The starting design is a 116-residue nanobody that sits against strands, loops and a helix of the peroxide stress protein YaaA from Actinomycetes. CDR3 supplies most of the interface, with support from CDR2 and the framework. All structures and binding effects described here are computed predictions, not measurements.

Target sequence: MLLLLPPSEGKFAPDYGPTLDLDRLSFPELNQARSKVLSALMEVSRREDAAQSLNVGAKGAKEIIAQRDILTAPCAPARQIYTGVLYEAAQLHQGDDVMVFSGLFGVTRGEDFIPSYRLSMNVSLPGIGPLKTFWRNELAGWMPSKTMMRQVNGSQSQTISGTCNEIAIDHCPEDAEIEDIVDLRSELYRVTGPSSTEAHTRWWNIRIVDSKNKTISHMAKHYRGLLARALLDAPSQSVDEVARTIGTVTVEPKADVCQLTLVPENL

Starting binder sequence: QLQLVESGGGLVQAGGSMRLSCAASGTIDLYSMGWHRQAPGKQRELVAKIVGTSTTYDDSVKGRFTISRDNTKNTVYLQMNSLKVEDTAVYYCAAAPLTGNARIYWGQGTQVTVSS

Predicted starting complex, target first:
């Protein structure tokens, strides 16, 4: 099971930690794109019109100044950097396996060491253009997959999941179960989507509504976080069974996506 | 537990046609049904998938192969036309539940051999 999470605007800025090392981030195929975005962000953050260009209010002014030197900023696991309502409810800890989408890195894992930053996907950057379009293009054909690590023949290791290697044929994943992908991202960060050619995945689209079928965005973030926590705590249960512990669930299976609508129980 | 049994495989000349059938032991309405193939020394790959009335094909078989289903007979078909030597493989029927349990059910496979 793979959880896809949005970033949050609210972030913790560590006082201590290692500096950013792109070679240690998950999905190293994104490092060229990440480098371009980092360079553009540092450039824009030094400009007089930085706040306007980044669509940042007065409260973000210190973050703009700090990210001019983002390559020297202390880093912590992404699960600790993001502090918004979803993350308050999810209560992520070490061992929780999540994928976090962002305008700065494209996608990272919860354990990836990243700095605090201020960059919405809804901006344009010099040399990049519209950031959402940039990441849609860079992630074209990119598929969420199980954890990958480098091979153990050096100082680093690589985990190969869902792959049958020539030595361990009796561990072949040919009879592997469906990989459930639970999309808890906000629309702004949905730069990837289900593929009709993927044979072993089931994509869950999560819609959180009140009893009158109306979406409330702040409350939705809270319940998305609660659902993330419940799914991480019950990896052997189906997505729809876990969601029923939070409220009334309706499931509408479609060709490429399983639409789950959750009406949380009122107290 | 859903059981799947493929039939209709065999030897065919290049340019020929063949129809595979997959009989399920239960209702298939709430399953994504598919055909996969495994050529010698290659990984098993998706050939065609059907979910409700929506069909999906690998690029190598588009326009030549047609997947269909008959839910009243709990059967899935793969019509294969204009067969090529490269289509030689073991063909597997698969059923993936649309909700609930993440278990994929596989048939035992049927050999398709295309001779030049």
């Amino acid at each position: 099971m793979l959880l896809l999470l949005p970033p949050s605007e609210g972030k913790f800025a560590p006082d201590y930690g290692p500096t950013l090392d792109l070679d240690r981030l998950s999905f190293p195929e994104l490092n060229q794109a990440r480098s371009k975005v980092l360079s553009a962000l540092m450039e824009v953050s030094r400009r007089e019109d930085a706040a306007q260009s980044l669509n940042v209010g007065a409260k973000g002014a210190k973050e703009i100044i700090a990210q001019r030197d983002i390559l020297t900023a202390p880093c912590a696991p992404a699960r600790q950097i993001y502090t918004g309502v979803l993350y308050e409810a999810a209560q992520l800890h070490q061992g929780d396996d999540v994928m976090v989408f962002s305008g700065l890195f494209g996608v990272t894992r919860g354990e990836d060491f990243i700095p605090s930053y201020r960059l919405s996907m809804n901006v344009s950057l010099p040399g990049i253009g519209p950031l959402k379009t940039f990441w849609r293009n860079e992630l074209a054909g990119w598929m969420p997959s199980k954890t990958m690590m480098r091979q153990v023949n050096g100082s680093q290791s690589q985990t190969i999941s869902g792959t049958c290697n020539e030595i361990a044929i009796d561990h072949c994943p040919e009879d592997a179960e469906i990989e459930d992908i639970v999309d808890l991202r906000s629309e702004l960060y949905r730069v990837t989507g289900p593929s009709s050619t993927e044979a072993h995945t089931r994509w869950w689209n999560i819609r959180i509504v009140d009893s009158k079928n109306k979406t409330i965005s702040h409350m939705a973030k809270h319940y998305r976080g609660l659902l993330a926590r419940a799914l991480l705590d019950a990896p052997s249960q189906s997505v729809d069974e876990v969601a029923r512990t939070i409220g009334t669930v309706t499931v509408e299976p479609k060709a490429d996506v399983c639409q789950l609508t959750l009406v949380p129980e009122n107290l | 537990q859903l059981q799947l049994v493929e039939s209709g495989g065999g030897l065919v000349q290049a340019g020929g046609s063949m129809r595979l059938s997959c009989a399920a032991s239960g209702t298939i309405d709430l399953y994504s049904m598919g055909w996969h193939r495994q050529a010698p020394g290659k990984q098993r790959e998706l050939v065609a998938k059907i979910v409700g009335t929506s069909t999906t094909y690998d690029d190598s078989v588009k326009g030549r192969f047609t997947i269909s289903r008959d839910n009243t007979k709990n059967t899935v078909y793969l019509q294969m036309n204009s067969l090529k030597v490269e289509d030689t493989a073991v063909y597997y029927c698969a059923a993936a539940p649309l909700t609930g349990n993440a278990r994929i059910y596989w048939g035992q496979g049927t050999q398709v051999t295309v001779s030049s």

Numbering runs sequentially along each chain and follows no antibody scheme. The binder's CDR3 backbone hydrogen-bonds to target Ile178, Arg202 and Asp240, while its side chains cover nonpolar surface at target Ile178, Val251 and Pro253. Each mutant is compared with the template, the best design so far.

The first mutant changes threonine 99 to lysine, at a CDR3 position touching target Val251 and Arg202. It is predicted to underperform the template. No reliable pose emerges, but a positive charge may be unwelcome so near the target's arginine.

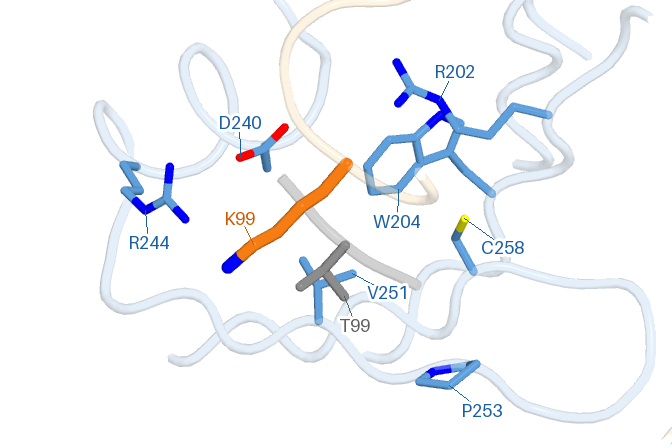
Threonine 99 to lysine near target Arg202, Asp240 and Val251, with the old side chain gray, the new one orange and target residues blue. The close-ups each come from a single predicted structure, whose polar contacts are dashed; the description keeps to bonds found in a majority of the models.

Leucine 98 to serine replaces the CDR3 side chain resting on target Pro253. Relative to the template, the modelled interaction is weaker. The pose is uncertain, though serine probably offers too little nonpolar surface to cover the proline.

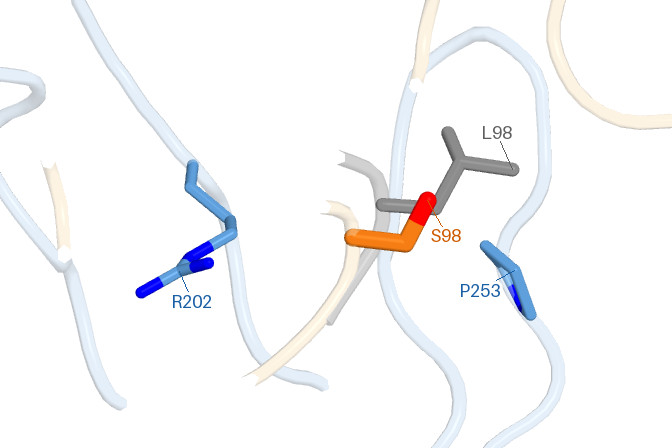
Leucine 98 to serine, with target Arg202 and Pro253.

Serine 54 to tyrosine and alanine 96 to valine alter a CDR2 residue grazing target Ala255 and a CDR3 residue against target Ile178. The pair is predicted to be highly beneficial for binding, and this mutant becomes the template. In a shifted pose, Tyr54 lies against target Ala255 and Val96 keeps the Ile178 contact. Larger side chains plausibly fill both sites better, although their contributions cannot be separated.

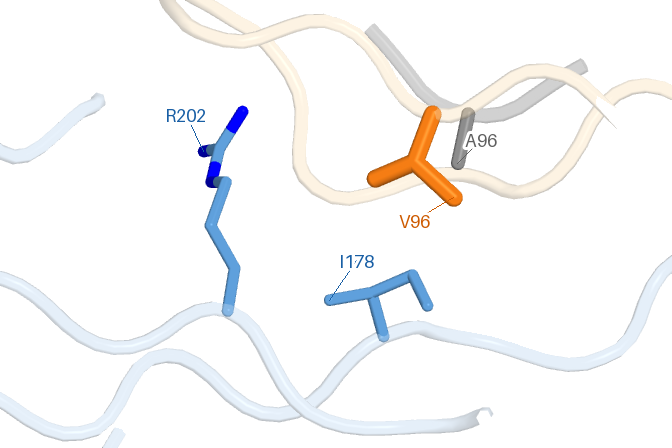
Alanine 96 to valine, with target Ile178 and Arg202.

Isoleucine 104 to methionine changes another CDR3 contact with target Ile178. This binder is predicted to outbind the template and replaces it. Met104 touches target Ala176, Ile178 and His200 and pairs its backbone with that of Ala176, while binder Trp106 hydrogen-bonds to the target Asp175 backbone. An unbranched side chain may let the two chains settle closer.

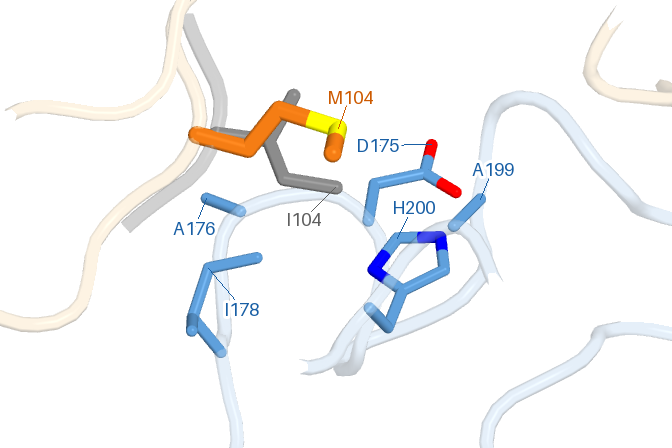
Isoleucine 104 to methionine, with target Ala176, Ile178 and His200.

Tyrosine 54 to leucine and valine 96 to glutamine replace residues lying against target Ala255 and Asp256, and against Ile178, respectively. Together they make the computed interaction much weaker. Leu54 retains only target Ala255, and Gln96 adds a hydrogen bond to the target Thr201 backbone. That bond may not repay the lost aromatic surface or the cost of placing an amide beside a nonpolar side chain.

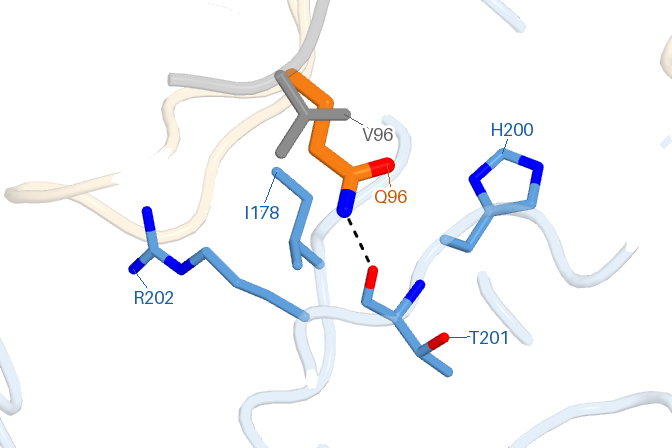
Valine 96 to glutamine, with target Ile178 and Thr201.

Threonine 99 to methionine comes with arginine 103 to methionine, also in CDR3. The threonine contacts target Asp240 and Val251, whereas the arginine only brushes target Ala176 and Ile178. The combination is predicted to benefit binding and is carried forward. Met99 keeps the threonine's partners, Met103 lies along target Asp175 to Glu177, and a shift in pose brings framework Arg44 and Tyr92 onto target Pro173. Broader packing probably explains the joint gain.

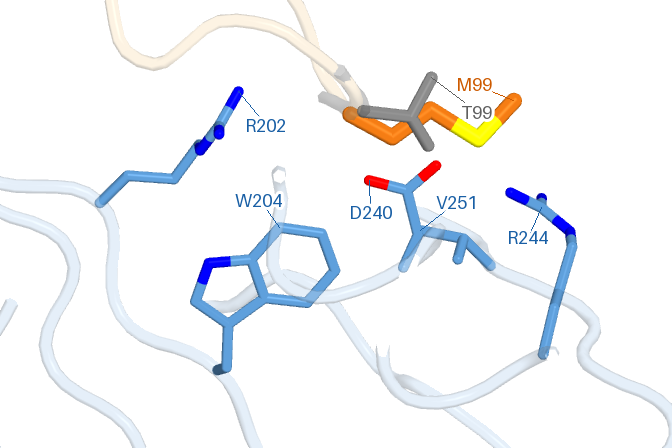
Threonine 99 to methionine, with target Asp240 and Val251.

Tyrosine 54 to arginine removes a ring that now rests on target Lys254 and Ala255. The mutant is expected to bind less well than the template. Arg54 reaches only the alanine, and its charge may sit poorly beside the target's lysine.

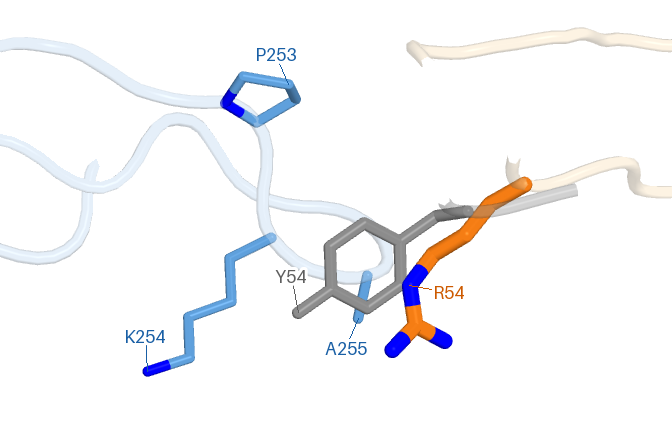
Tyrosine 54 to arginine, with target Lys254 and Ala255.

Alanine 102 to phenylalanine accompanies tyrosine 105 to histidine in CDR3. The alanine nestles against target Ile178 and shares a backbone hydrogen bond with it, while the tyrosine touches target Asp175. The predicted interaction is weaker than the template's. The binder shifts, Phe102 leaves target Ile178 for Glu179, His200 and Arg202, and His105 finds no lasting partner. The phenyl ring may be too bulky for the backbone pairing, though either substitution could contribute.

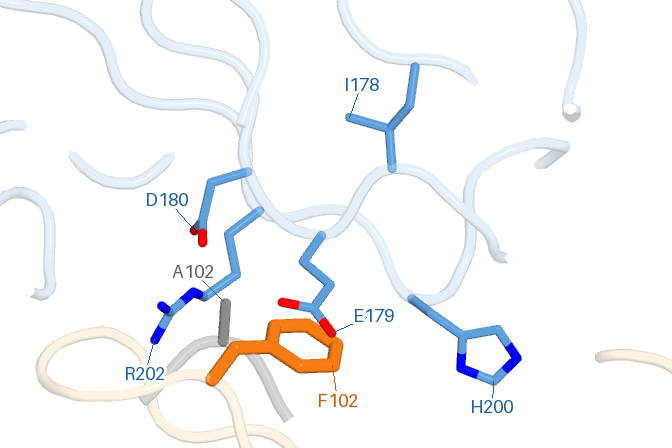
Alanine 102 to phenylalanine, with target Ile178, Glu179, His200 and Arg202.

Tyrosine 54 to glutamate and methionine 99 to arginine put charges where the template meets target Lys254 and Ala255, and Asp240 and Val251, respectively. They are predicted to be detrimental to binding. Glu54 hydrogen-bonds to the target Ala255 backbone, but Arg99 loses the methionine's packing and approaches target Arg244. Repulsion there would be consistent with the earlier lysine result.

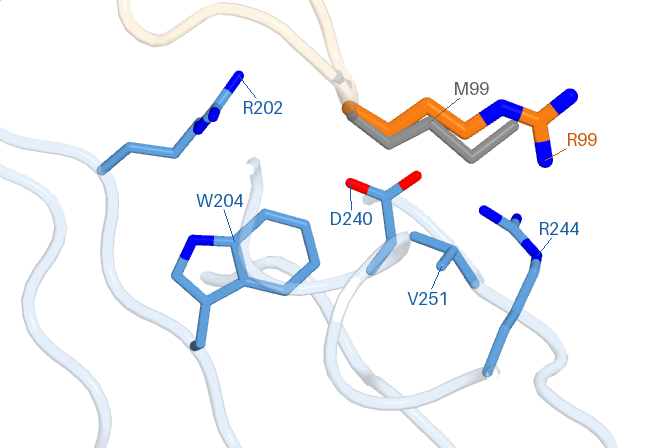
Methionine 99 to arginine, with target Asp240, Arg244 and Val251.

Leucine 98 to valine is paired with methionine 103 to arginine. The leucine sits among target Val251, Glu252, Pro253 and Cys258, and the methionine spans target Asp175 to Glu177. This mutant roughly matches the template in predicted binding and is not adopted. In a shifted pose, Val98 keeps only target Pro253 and Arg103 only target Ala176. Binder Met104 and Trp106 regain nearby interactions, but the contacts do not fully explain the tolerance.

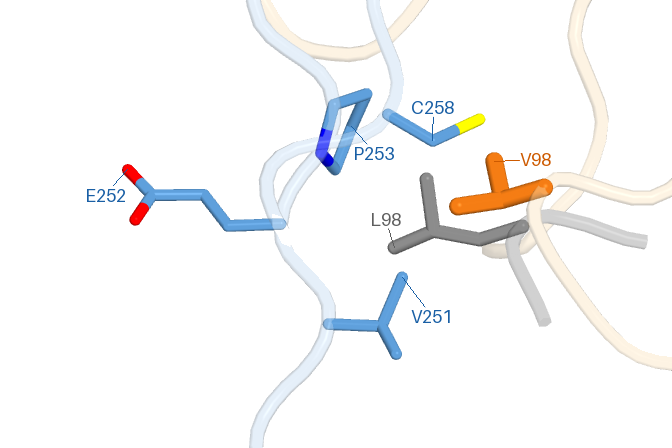
Leucine 98 to valine, with target Val251, Pro253 and Cys258.

Leucine 98 to glutamine and glycine 100 to histidine alter that same leucine and a residue whose backbone hydrogen-bonds to target Arg202 and Asp240. The modelled interaction becomes much weaker, with no dependable pose. Glutamine may be too polar for its site, and histidine may crowd the close backbone approach that glycine allows.

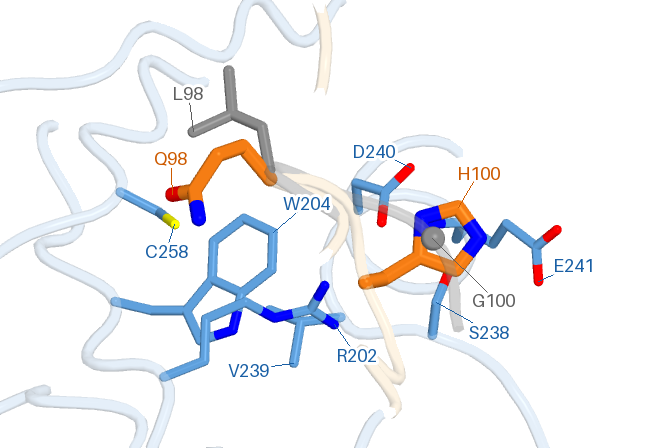
Leucine 98 to glutamine and glycine 100 to histidine, overlaid on the template's pose, with target Arg202, Asp240 and Cys258.

Alanine 102 to glycine and methionine 103 to arginine change neighbours that together cover target Asp175 to Ile178. The pair is predicted to be strongly detrimental. The pose moves, both new residues merely skim the target, and the backbone bond to target Ile178 disappears, suggesting a loosened hold on this loop.

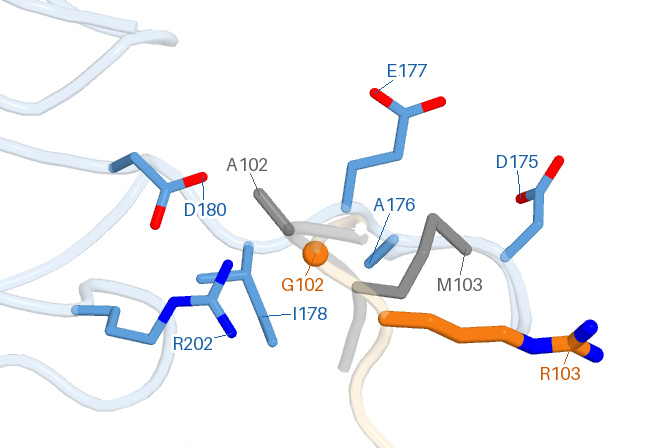
Alanine 102 to glycine and methionine 103 to arginine, with target Asp175 to Ile178.

Alanine 102 to glycine alone removes the methyl group facing target Ile178. This binder is predicted to fall far below the template, so the substitution suffices for a large loss. Both the packing and the backbone bond are lost, probably because glycine offers less surface and makes the loop more flexible.

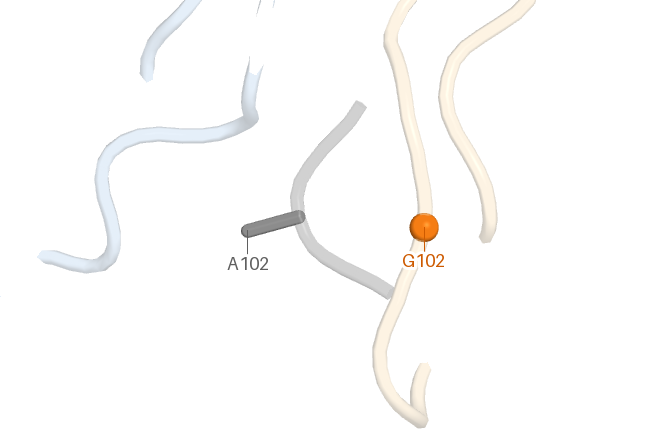
Alanine 102 to glycine, with the template overlaid on the mutant's pose.

Leucine 98 to aspartate introduces an acid where the template contacts target Val251 to Pro253 and Cys258. The computed interaction is much weaker. The mutant cannot be placed reliably, but burying a carboxylate in a largely nonpolar site beside target Glu252 is likely to be costly.

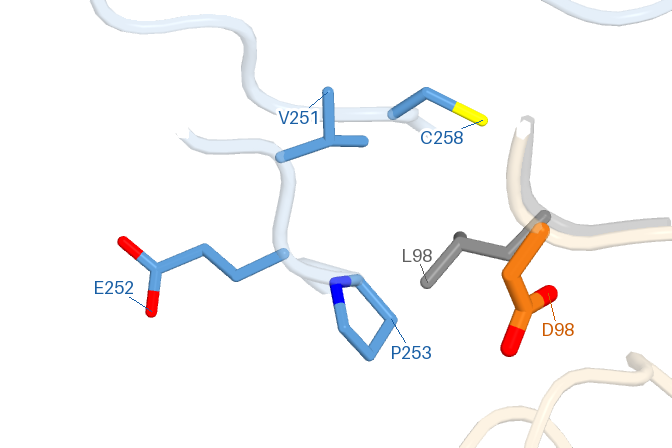
Leucine 98 to aspartate, overlaid on the template's pose, with target Val251, Glu252, Pro253 and Cys258.

Tyrosine 54 to isoleucine and leucine 98 to proline replace side chains that jointly cover target Val251 to Ala255 and Cys258. They are predicted to be very harmful to binding. No trustworthy pose results; proline may distort CDR3, and losing the aromatic ring may add to the cost.

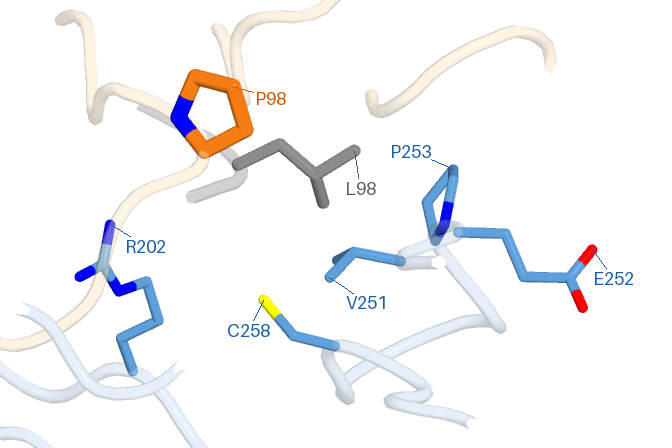
Leucine 98 to proline, overlaid on the template's pose, with target Val251, Pro253 and Cys258.

Tyrosine 54 to serine and methionine 99 to valine shorten the side chains meeting target Lys254 and Ala255, and Asp240 and Val251, respectively. The mutant is predicted to underperform the template. Ser54 hardly reaches target Ala255 and Val99 retains only target Val251, so reduced coverage at either site is a plausible cause.

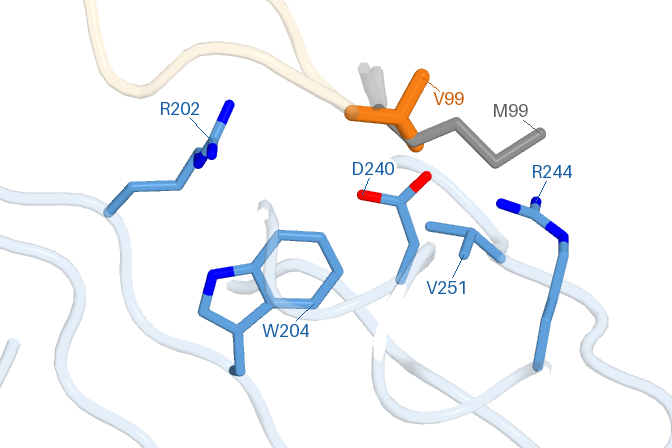
Methionine 99 to valine, with target Asp240 and Val251.

The best design overall carries Tyr54, Val96, Met99, Met103 and Met104. It is predicted to bind far better than the starting design, through a confidently modelled interface.

Final binder sequence: QLQLVESGGGLVQAGGSMRLSCAASGTIDLYSMGWHRQAPGKQRELVAKIVGTYTTYDDSVKGRFTISRDNTKNTVYLQMNSLKVEDTAVYYCAAVPLMGNAMMYWGQGTQVTVSS

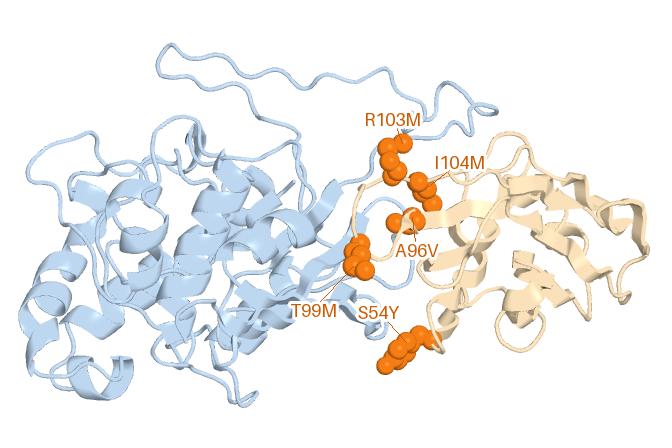
The final complex, with the target pale blue, the binder pale orange and side chains that differ from the start as orange spheres.

Against this target, the predictions favor a CDR3 that hydrogen-bonds through its backbone and packs with uncharged side chains. The clearest preferences in the binder are for alanine at 102, against target Ile178, and a nonpolar residue at 98, against target Pro253, where leucine serves and valine is tolerated in one pairing. Methionine is preferred to isoleucine at 104, beside target Ala176, and tyrosine is the best-supported choice at 54, over target Lys254 and Ala255. Support for binder Val96, Met99, Gly100 and Met103 comes only from paired substitutions, and arginine can be tolerated at 103. The predictions disfavor polar or charged residues at 98, positive charge at 54 or 99, and glycine at 102, and probably also proline at 98 and bulky side chains at 100 or 102.